The target was S-adenosylmethionine decarboxylase proenzyme from Gammaproteobacteria, the precursor of an enzyme of polyamine biosynthesis. The sequence used may represent one domain.

Target sequence: MIDVKTSQSYQEPQTTESSLAQSDTAGRHFIVDFWGAHYLENVDVLEQALTDAASVAGAVLLHIHLHKFTQGGGVTGVALLAESHISVHTWPERDYAAFDVFMCGDAKPQDAVALLERVFKPTKTKISEILRGKE

The site comprised two helical stretches of the target (D44 to A57 and D111 to V119), a short strand (L62 to I64) and adjoining loops. The binder was a 93-residue minibinder.

Starting sequence: QPNLSPREREERGYDILLAALLRKIMEEEDPEEVLEAFMLRREVQKEDPRRKYMGPGYYNANPRVVYSEEEVEEGAEYLPPELRRKVLEVLSQ

Backbone model:
């Protein structure tokens, strides 16, 4: 076995339910905060990142829309998926981005979160997983 | 499938390239090479004939499938020469 040491910018979600079986849920919703992140004014990078995040998670991208605010403002946007959505809002003046990664079915939203971390290279992350539709 | 039409063969070629680049993004340790693979994936998508009529969802290439070097090289033949060279360089070890 080869001992490979990789960056640990992404960690398993901190909820107790994420470490157990997810029976009886409609979907998994990751609330993602990135500080010290890069490319937060670049609408082309953001669009491609949402597209690739859907692909790596095994989700089907239906539509994507991003809006860039003027004069060095941030970007807000959403990728609509057959499995739900990924959304983003950036604050370039704070080097901060907020993502929502919500997916149902056999999709793997944790892989989308990992791709986003690899693209935007935050120096600090906070990731919370919420199980949706569990009574 | 061994009996793919020319169109299906081209589409599979693009699927292979897009999956390989996505896998590179997820596995590469050098952040600059991650970004390069990421930006090249965008360029490859612009060349895919399906882009003009299929919408964004058609790019659901599965990054968990590992394609041989030969399969990647065959897919790259559909790209313009300069993009082909860049993609093959990034995907080589």
């Amino acid at each position: 076995m080869i001992d490979v040491k990789t960056s640990q910018s992404y960690q398993e979600p901190q909820t107790t339910e994420s470490s157990l079986a997810q029976s009886d849920t409609a979907g998994r919703h990751f609330i993602v905060d990135f500080w010290g992140a890069h490319y937060l004014e670049n609408v082309d990078v953001l669009e491609q990142a949402l597209t690739d995040a859907a692909s790596v998670a095994g989700a089907v991208l239906l539509h994507i829309h991003l809006h860039k605010f003027t004069q060095g403002g941030g970007v807000t946007g959403v990728a609509l998926l057959a499995e739900s959505h990924i959304s983003v809002h950036t604050w370039p003046e704070r080097d901060y981005a907020a993502f929502d990664v919500f997916m149902c079915g056999d999709a793997k939203p944790q892989d989308a979160v990992a791709l986003l971390e690899r693209v935007f290279k935050p120096t600090k992350t906070k990731i919370s997983e919420i199980l949706r539709g569990k009574e | 499938q061994p009996n793919l039409s020319p169109r299906e063969r081209e589409e599979r070629g693009y699927d292979i390239l897009l999956a390989a680049l996505l896998r590179k993004i997820m596995e590469e340790e050098d952040p600059e090479e991650v970004l390069e693979a990421f930006m090249l994936r965008r360029e490859v998508q612009k060349e895919d004939p399906r882009r003009k009529y299929m919408g964004p969802g058609y790019y659901n290439a599965n990054p968990r499938v590992v394609y041989s070097e030969e399969e990647v090289e065959e897919g790259a033949e559909y790209l313009p020469p300069e993009l082909r060279r860049k993609v093959l360089e990034v995907l080589s070890q």

Binder helix 1 presented L22, I25 and M26 to a surface that included target V56, L115 and R118. Helix 2 presented F38, R41, R42 and Q45 to the target helix bearing D44, Q48 and D52, and a later loop reached target L61. All structures and outcomes were obtained by computation, and none was measured. Each design was made from, and compared with, the best so far (the working design), initially the starting sequence. Substitutions always refer to the binder.

Design 1 carried L22Y and V34W, which were predicted to reduce binding greatly. L22 had rested against target D52, S55 and V56, and V34 against target R118. The variant could not be placed reliably on the target, so its contacts were unknown. Aromatic rings may have been too bulky for one or both positions.

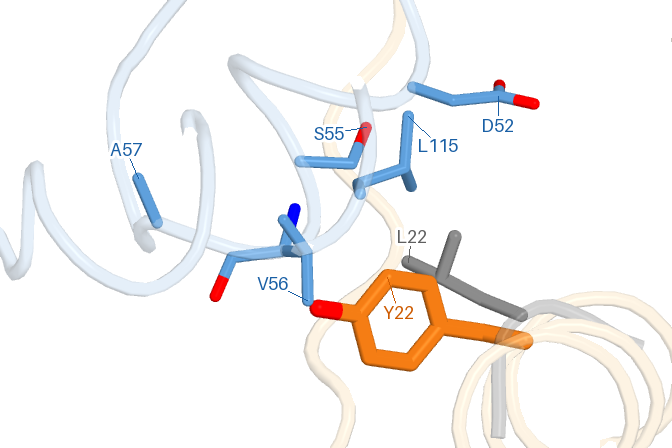
L22Y overlaid on the earlier pose near target D52, S55 and V56, with the old side chain in gray, the new one in orange and target residues in blue. Throughout, dashed lines are the polar contacts of just the one model drawn; the discussion ignores those that don't recur across predictions.

Design 2 combined R41Y and Q45E, and the computed consequence for complex formation was a large loss. R41 had formed a salt bridge with target D52, and Q45 a hydrogen bond with target Q48. No dependable pose emerged. Removing a positive charge and adding a negative one probably suited this acidic helix poorly.

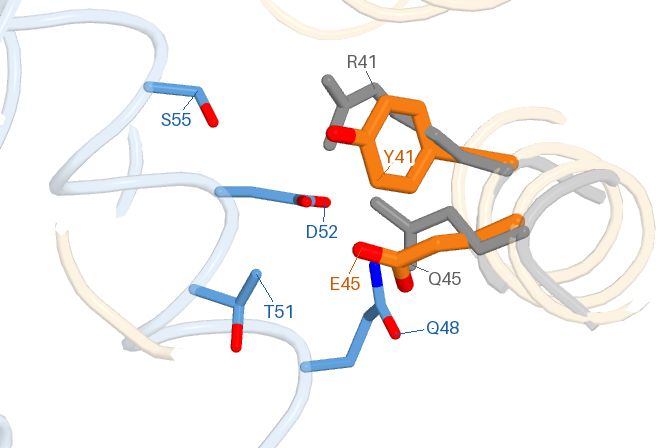
R41Y and Q45E overlaid on the earlier pose, with target Q48, D52 and S55.

Design 3, with M26L, E29D and R42L, appeared in the model to bind far less strongly than the working design. L26 still touched target V56 but lost methionine's contacts with target A114, L115 and R118, including the backbone hydrogen bond to R118. L42 stayed against target D44 and Q48 but could not form a salt bridge, although binder K46 acquired one with D44. Position 29 remained peripheral. Branched leucine may have lacked the reach to span both target helices.

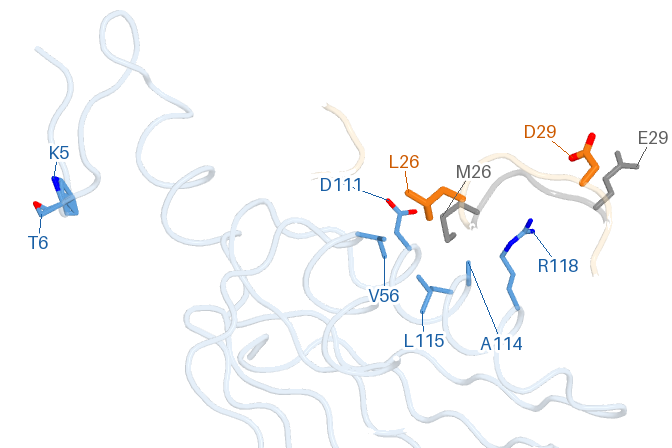
M26L and E29D, with target V56, A114, L115 and R118.

In design 4, I25W and E28K sharply lowered predicted binding. I25 had lain against target L115, and both original residues had made backbone hydrogen bonds to target R118. The pose was too uncertain to interpret, but a bulky indole and a positive charge beside that arginine were both plausible liabilities.

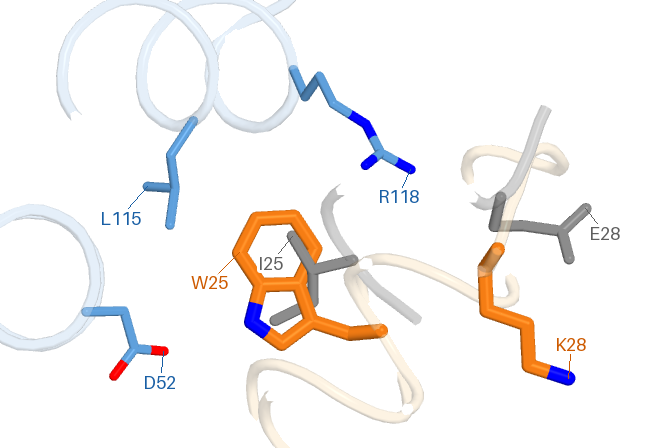
I25W and E28K, with target D52, L115 and R118.

Design 5 introduced M26Q and Q45H, with a predicted loss of binding. H45 preserved the hydrogen bond to target Q48, whereas Q26, like leucine before it, retained only target V56. The binder loop also lost its hold on target S55 and L61. Glutamine approaches methionine in length, but its polar amide was presumably a poor match for target A114 and L115.

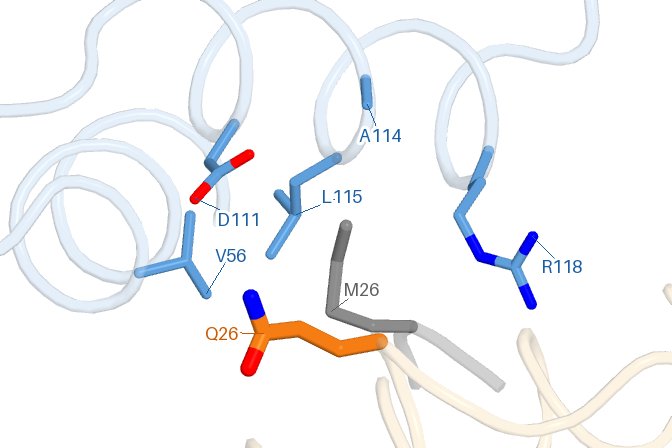
M26Q, with target V56, A114, L115 and R118.

Design 6, carrying I25F and E28D, was expected to bind much more weakly than the working design. Both backbone hydrogen bonds to target R118 survived. F25, however, lay against target R118 and V119 instead of L115, while binder M26 lost target V56 and A114. The larger ring may have displaced helix 1, and new contacts from helix 2 evidently did not compensate.

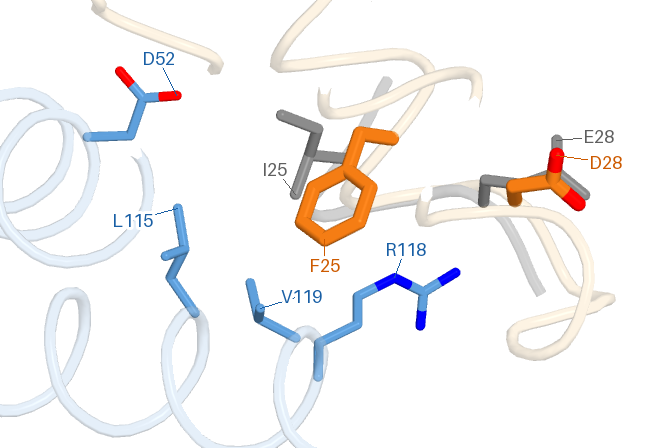
I25F and E28D, with target L115, R118 and V119.

In design 7, L22K and Q45M caused a steep fall in predicted binding, and no trustworthy complex was obtained. Lysine might have paired with target D52, but it also put a charge where leucine had covered the nonpolar target V56. Methionine could not reproduce the hydrogen bond to target Q48.

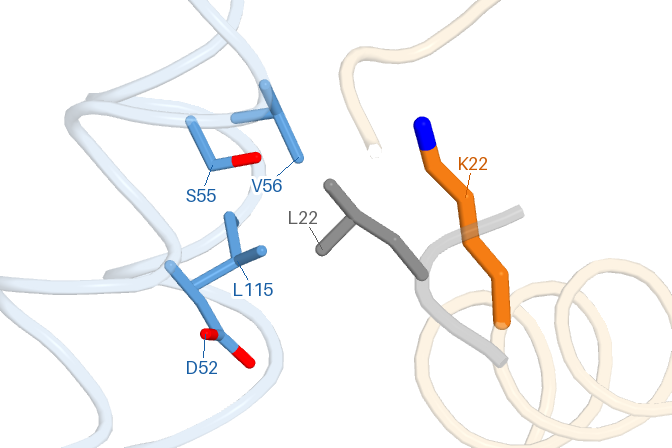
L22K, with target D52, S55 and V56.

Design 8 combined E27W, V34E and F38Y, and the computed result was a large loss. E27 had only grazed target R118, whereas V34 had rested on it, and F38 had sat among target V45, Q48, A49, D52 and V119. The new arrangement was unresolved. A carboxylate and a hydroxyl may have been costly to bury on this partly hydrophobic surface.

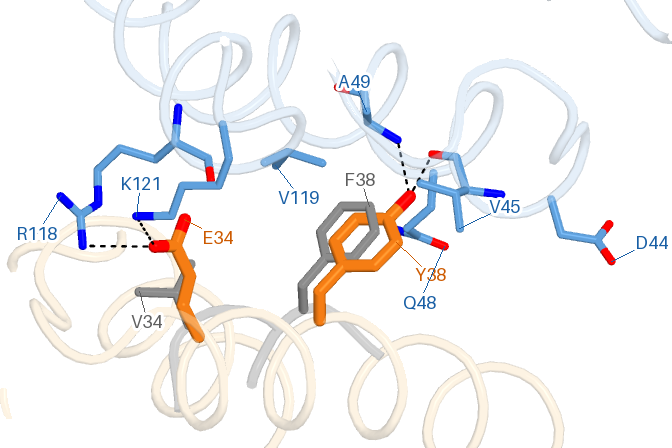
F38Y and V34E, with target V45, A49, R118 and V119.

Design 9, with L22F and E29D, was modelled as binding far less strongly than the working design and had no well-defined pose. E29D was a conservative change at the edge of the interface, so suspicion fell mainly on F22. Together with the tyrosine and lysine variants, it suggested that the space beside target V56 suited a compact aliphatic residue.

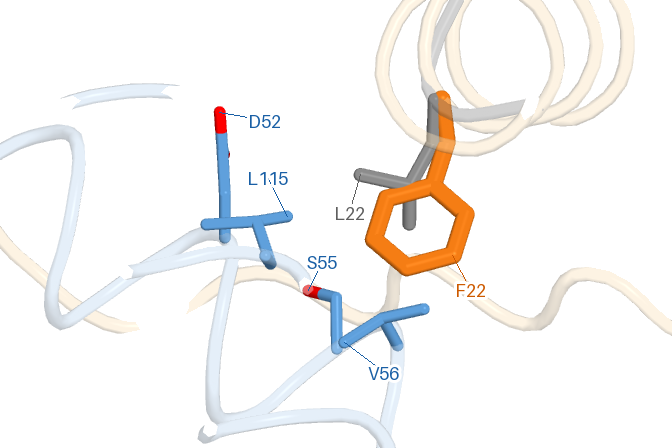
L22F overlaid on the earlier pose, with target D52, S55 and V56.

In design 10, I25P, R42Q and N60G greatly reduced predicted binding, leaving the binder's placement uncertain. Proline probably disturbed helix 1 where I25 had met target L115 and R118, and glutamine could not replace the salt bridge to target D44. N60 had made only marginal contact with the target.

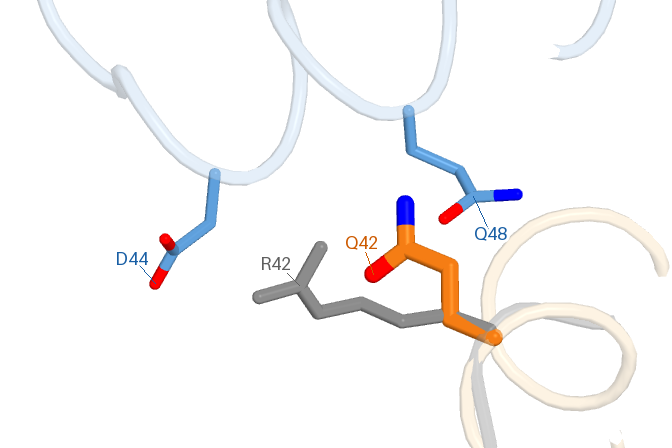
R42Q overlaid on the earlier pose, with target D44 and Q48.

Design 11 paired E27L with R42L, and the predicted consequence was a loss. L27, like the glutamate, hardly met target R118. L42 again lay against target D44 and Q48 without a salt bridge, and binder M26 lost target A114 and L115. The decline was smaller than in design 3, which shared R42L, consistent with an added cost of M26L there.

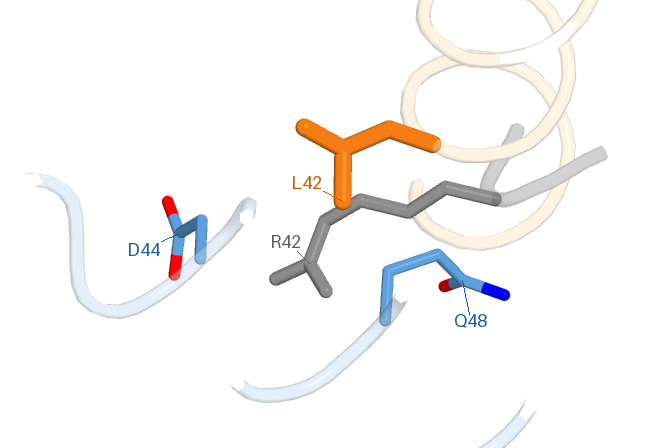
R42L, with target D44 and Q48.

Design 12, carrying M39Q and P56S, was predicted to bind about as strongly as the working design and was not adopted. Neither residue at position 39 engaged the target consistently. S56 exchanged proline's contact with target L61 for a hydrogen bond to the backbone of target I64, while binder G57 lost its backbone hydrogen bond to target L61. These changes may have offset one another.

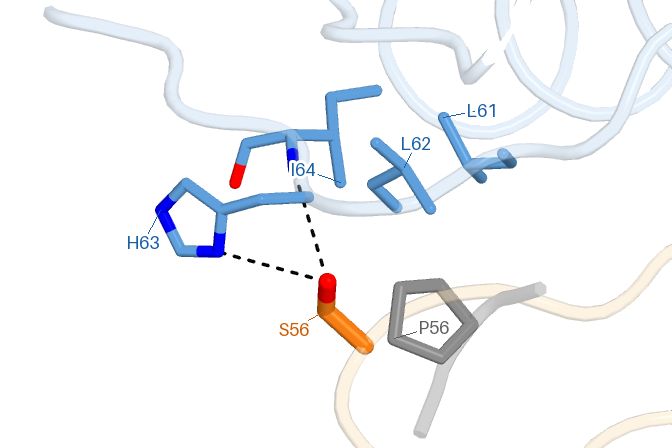
P56S, with target L61, L62, H63 and I64.

In design 13, R41F and R42H severely weakened predicted binding, and no reliable pose was found. The arginines had paired with target D52 and D44, respectively. Neither phenylalanine nor a mostly neutral histidine would be expected to complement those carboxylates as well.

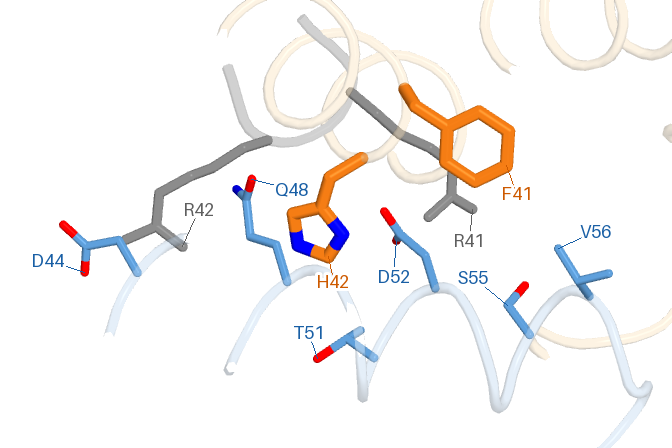
R41F and R42H, with target D44, Q48 and D52.

Design 14 introduced E29F and R42E, with a large computed loss and an indeterminate binding mode. E29 had been peripheral, but R42E replaced the partner of target D44 with a like charge. Repulsion was a likely contributor, although neutral replacements of R42 had also accompanied losses.

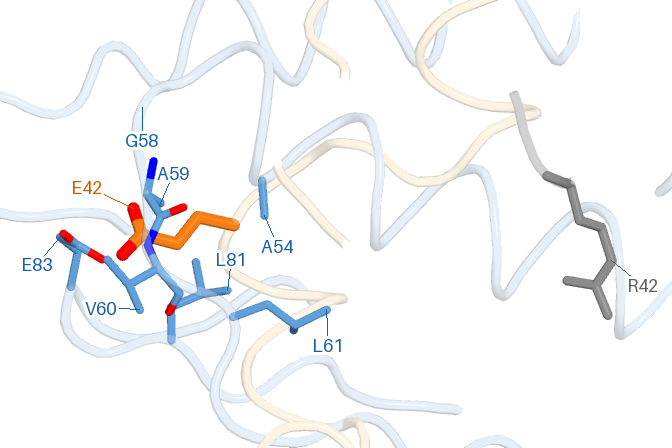
R42E overlaid on the earlier pose, with target residues including A54, V60, L61 and E83.

Design 15, with M26W and V34T, was expected to bind much less strongly than the working design and could not be positioned with confidence. Tryptophan may not have fitted where flexible methionine lay between target V56 and L115. Threonine preserved valine's shape beside target R118 but made the position more polar.

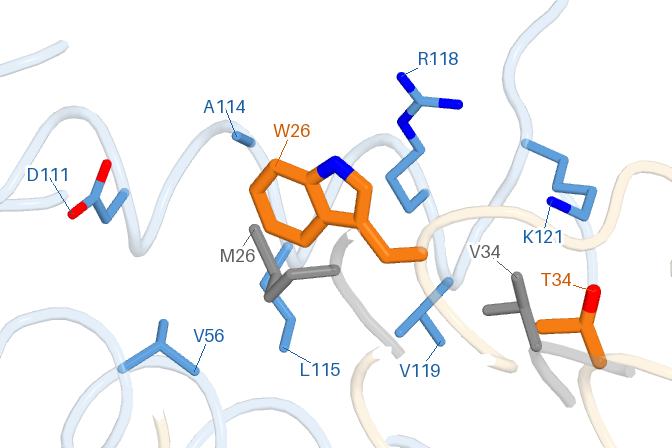
M26W and V34T, with target V56, L115, R118 and V119.

In design 16, E28S, E33V and A61N increased predicted binding, and this became the working design. S28 kept the backbone hydrogen bond to target R118, which therefore did not require an acidic side chain. V33 had no consistent target contact, N61 only brushed target S55, and binder G57 lost its hydrogen bond to target L61. The contacts did not explain the gain, although removing two glutamates may have helped near an acidic site.

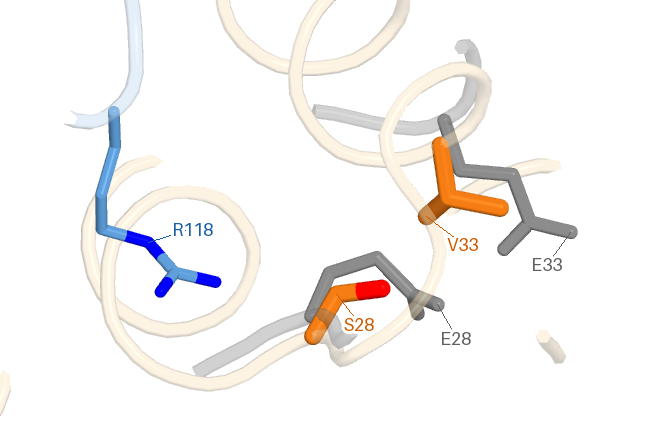
E28S and E33V, with target R118.

Design 17 added Q45N and P63D, with a predicted gain, and was carried forward. The shorter N45 gave up the hydrogen bond to target Q48. D63 formed one with target S55, whereas proline had by then only skimmed target V56. Binder Y59 gained contacts with target L61 and L62, and binder F38 with target D52, while binder R64 lost its salt bridge to target D111. The new hydrogen bond may have helped seat the loop, but neither substitution was tested alone.

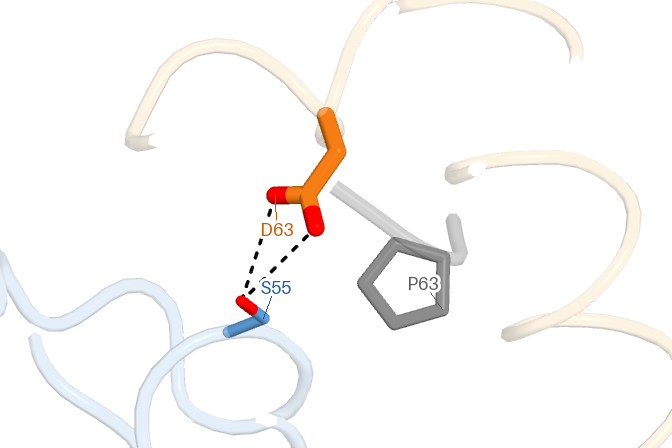
P63D, with the earlier binder overlaid on the new pose beside target S55.

Design 18, carrying F38L and Y53R, was modelled as binding more strongly than the working design and replaced it. L38 retained contact with target V45, Q48, D52 and V119, losing only A49, and position 53 remained without a stable target contact. Binder L22, V34 and L35 gained contacts with target D52, V119 and V45, respectively. The smaller leucine may have let the helices settle closer, though an indirect contribution from R53 could not be excluded.

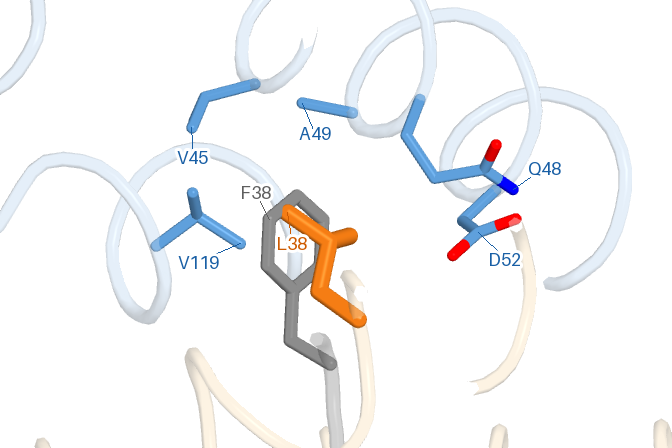
F38L, with target V45, Q48, A49, D52 and V119.

Design 18 was the best overall, combining E28S, E33V, F38L, Q45N, Y53R, A61N and P63D. It had a confidently modelled interface and was predicted to bind far better than the starting design.

Final sequence: QPNLSPREREERGYDILLAALLRKIMESEDPEVVLEALMLRREVNKEDPRRKRMGPGYYNNNDRVVYSEEEVEEGAEYLPPELRRKVLEVLSQ

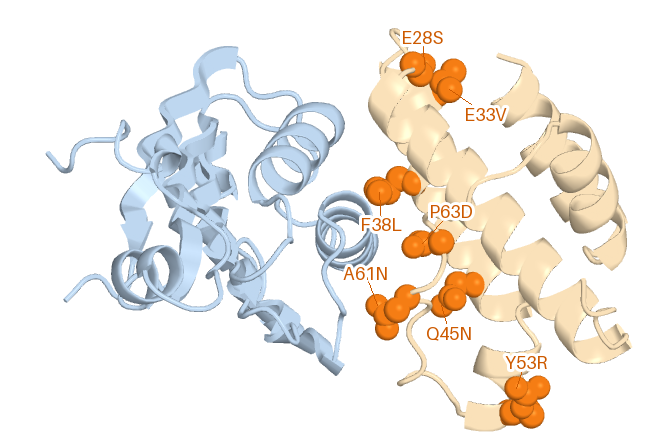
The final complex, with the target in pale blue, the binder in pale orange and side chains differing from the start as orange spheres.

Because substitutions were always made together, the preferences at individual positions remained inferences. The predictions favored a nonpolar core of moderately sized binder side chains: L22 against target V56, I25 against target L115, flexible M26 spanning both target helices, and V34, L35 and L38 covering target V45 and V119. They also favored positive charge at binder R41 and R42, opposite target D52, D44 and E47. Target R118 was held by backbone hydrogen bonds from binder positions 25, 26 and 28, with serine sufficient at position 28. In the binder loop, the favored arrangement had aromatic Y59 along target L61 to I64, and polar N61 and D63 hydrogen-bonding to the target L61 backbone and target S55, respectively.

The predictions disfavored aromatic residues at binder positions 22, 25, 26 and 34, polar or charged residues in the nonpolar core, proline at position 25, and replacement of M26 or either salt-bridging arginine of helix 2. The hydrogen bond to target Q48 and the salt bridge to target D111 appeared dispensable.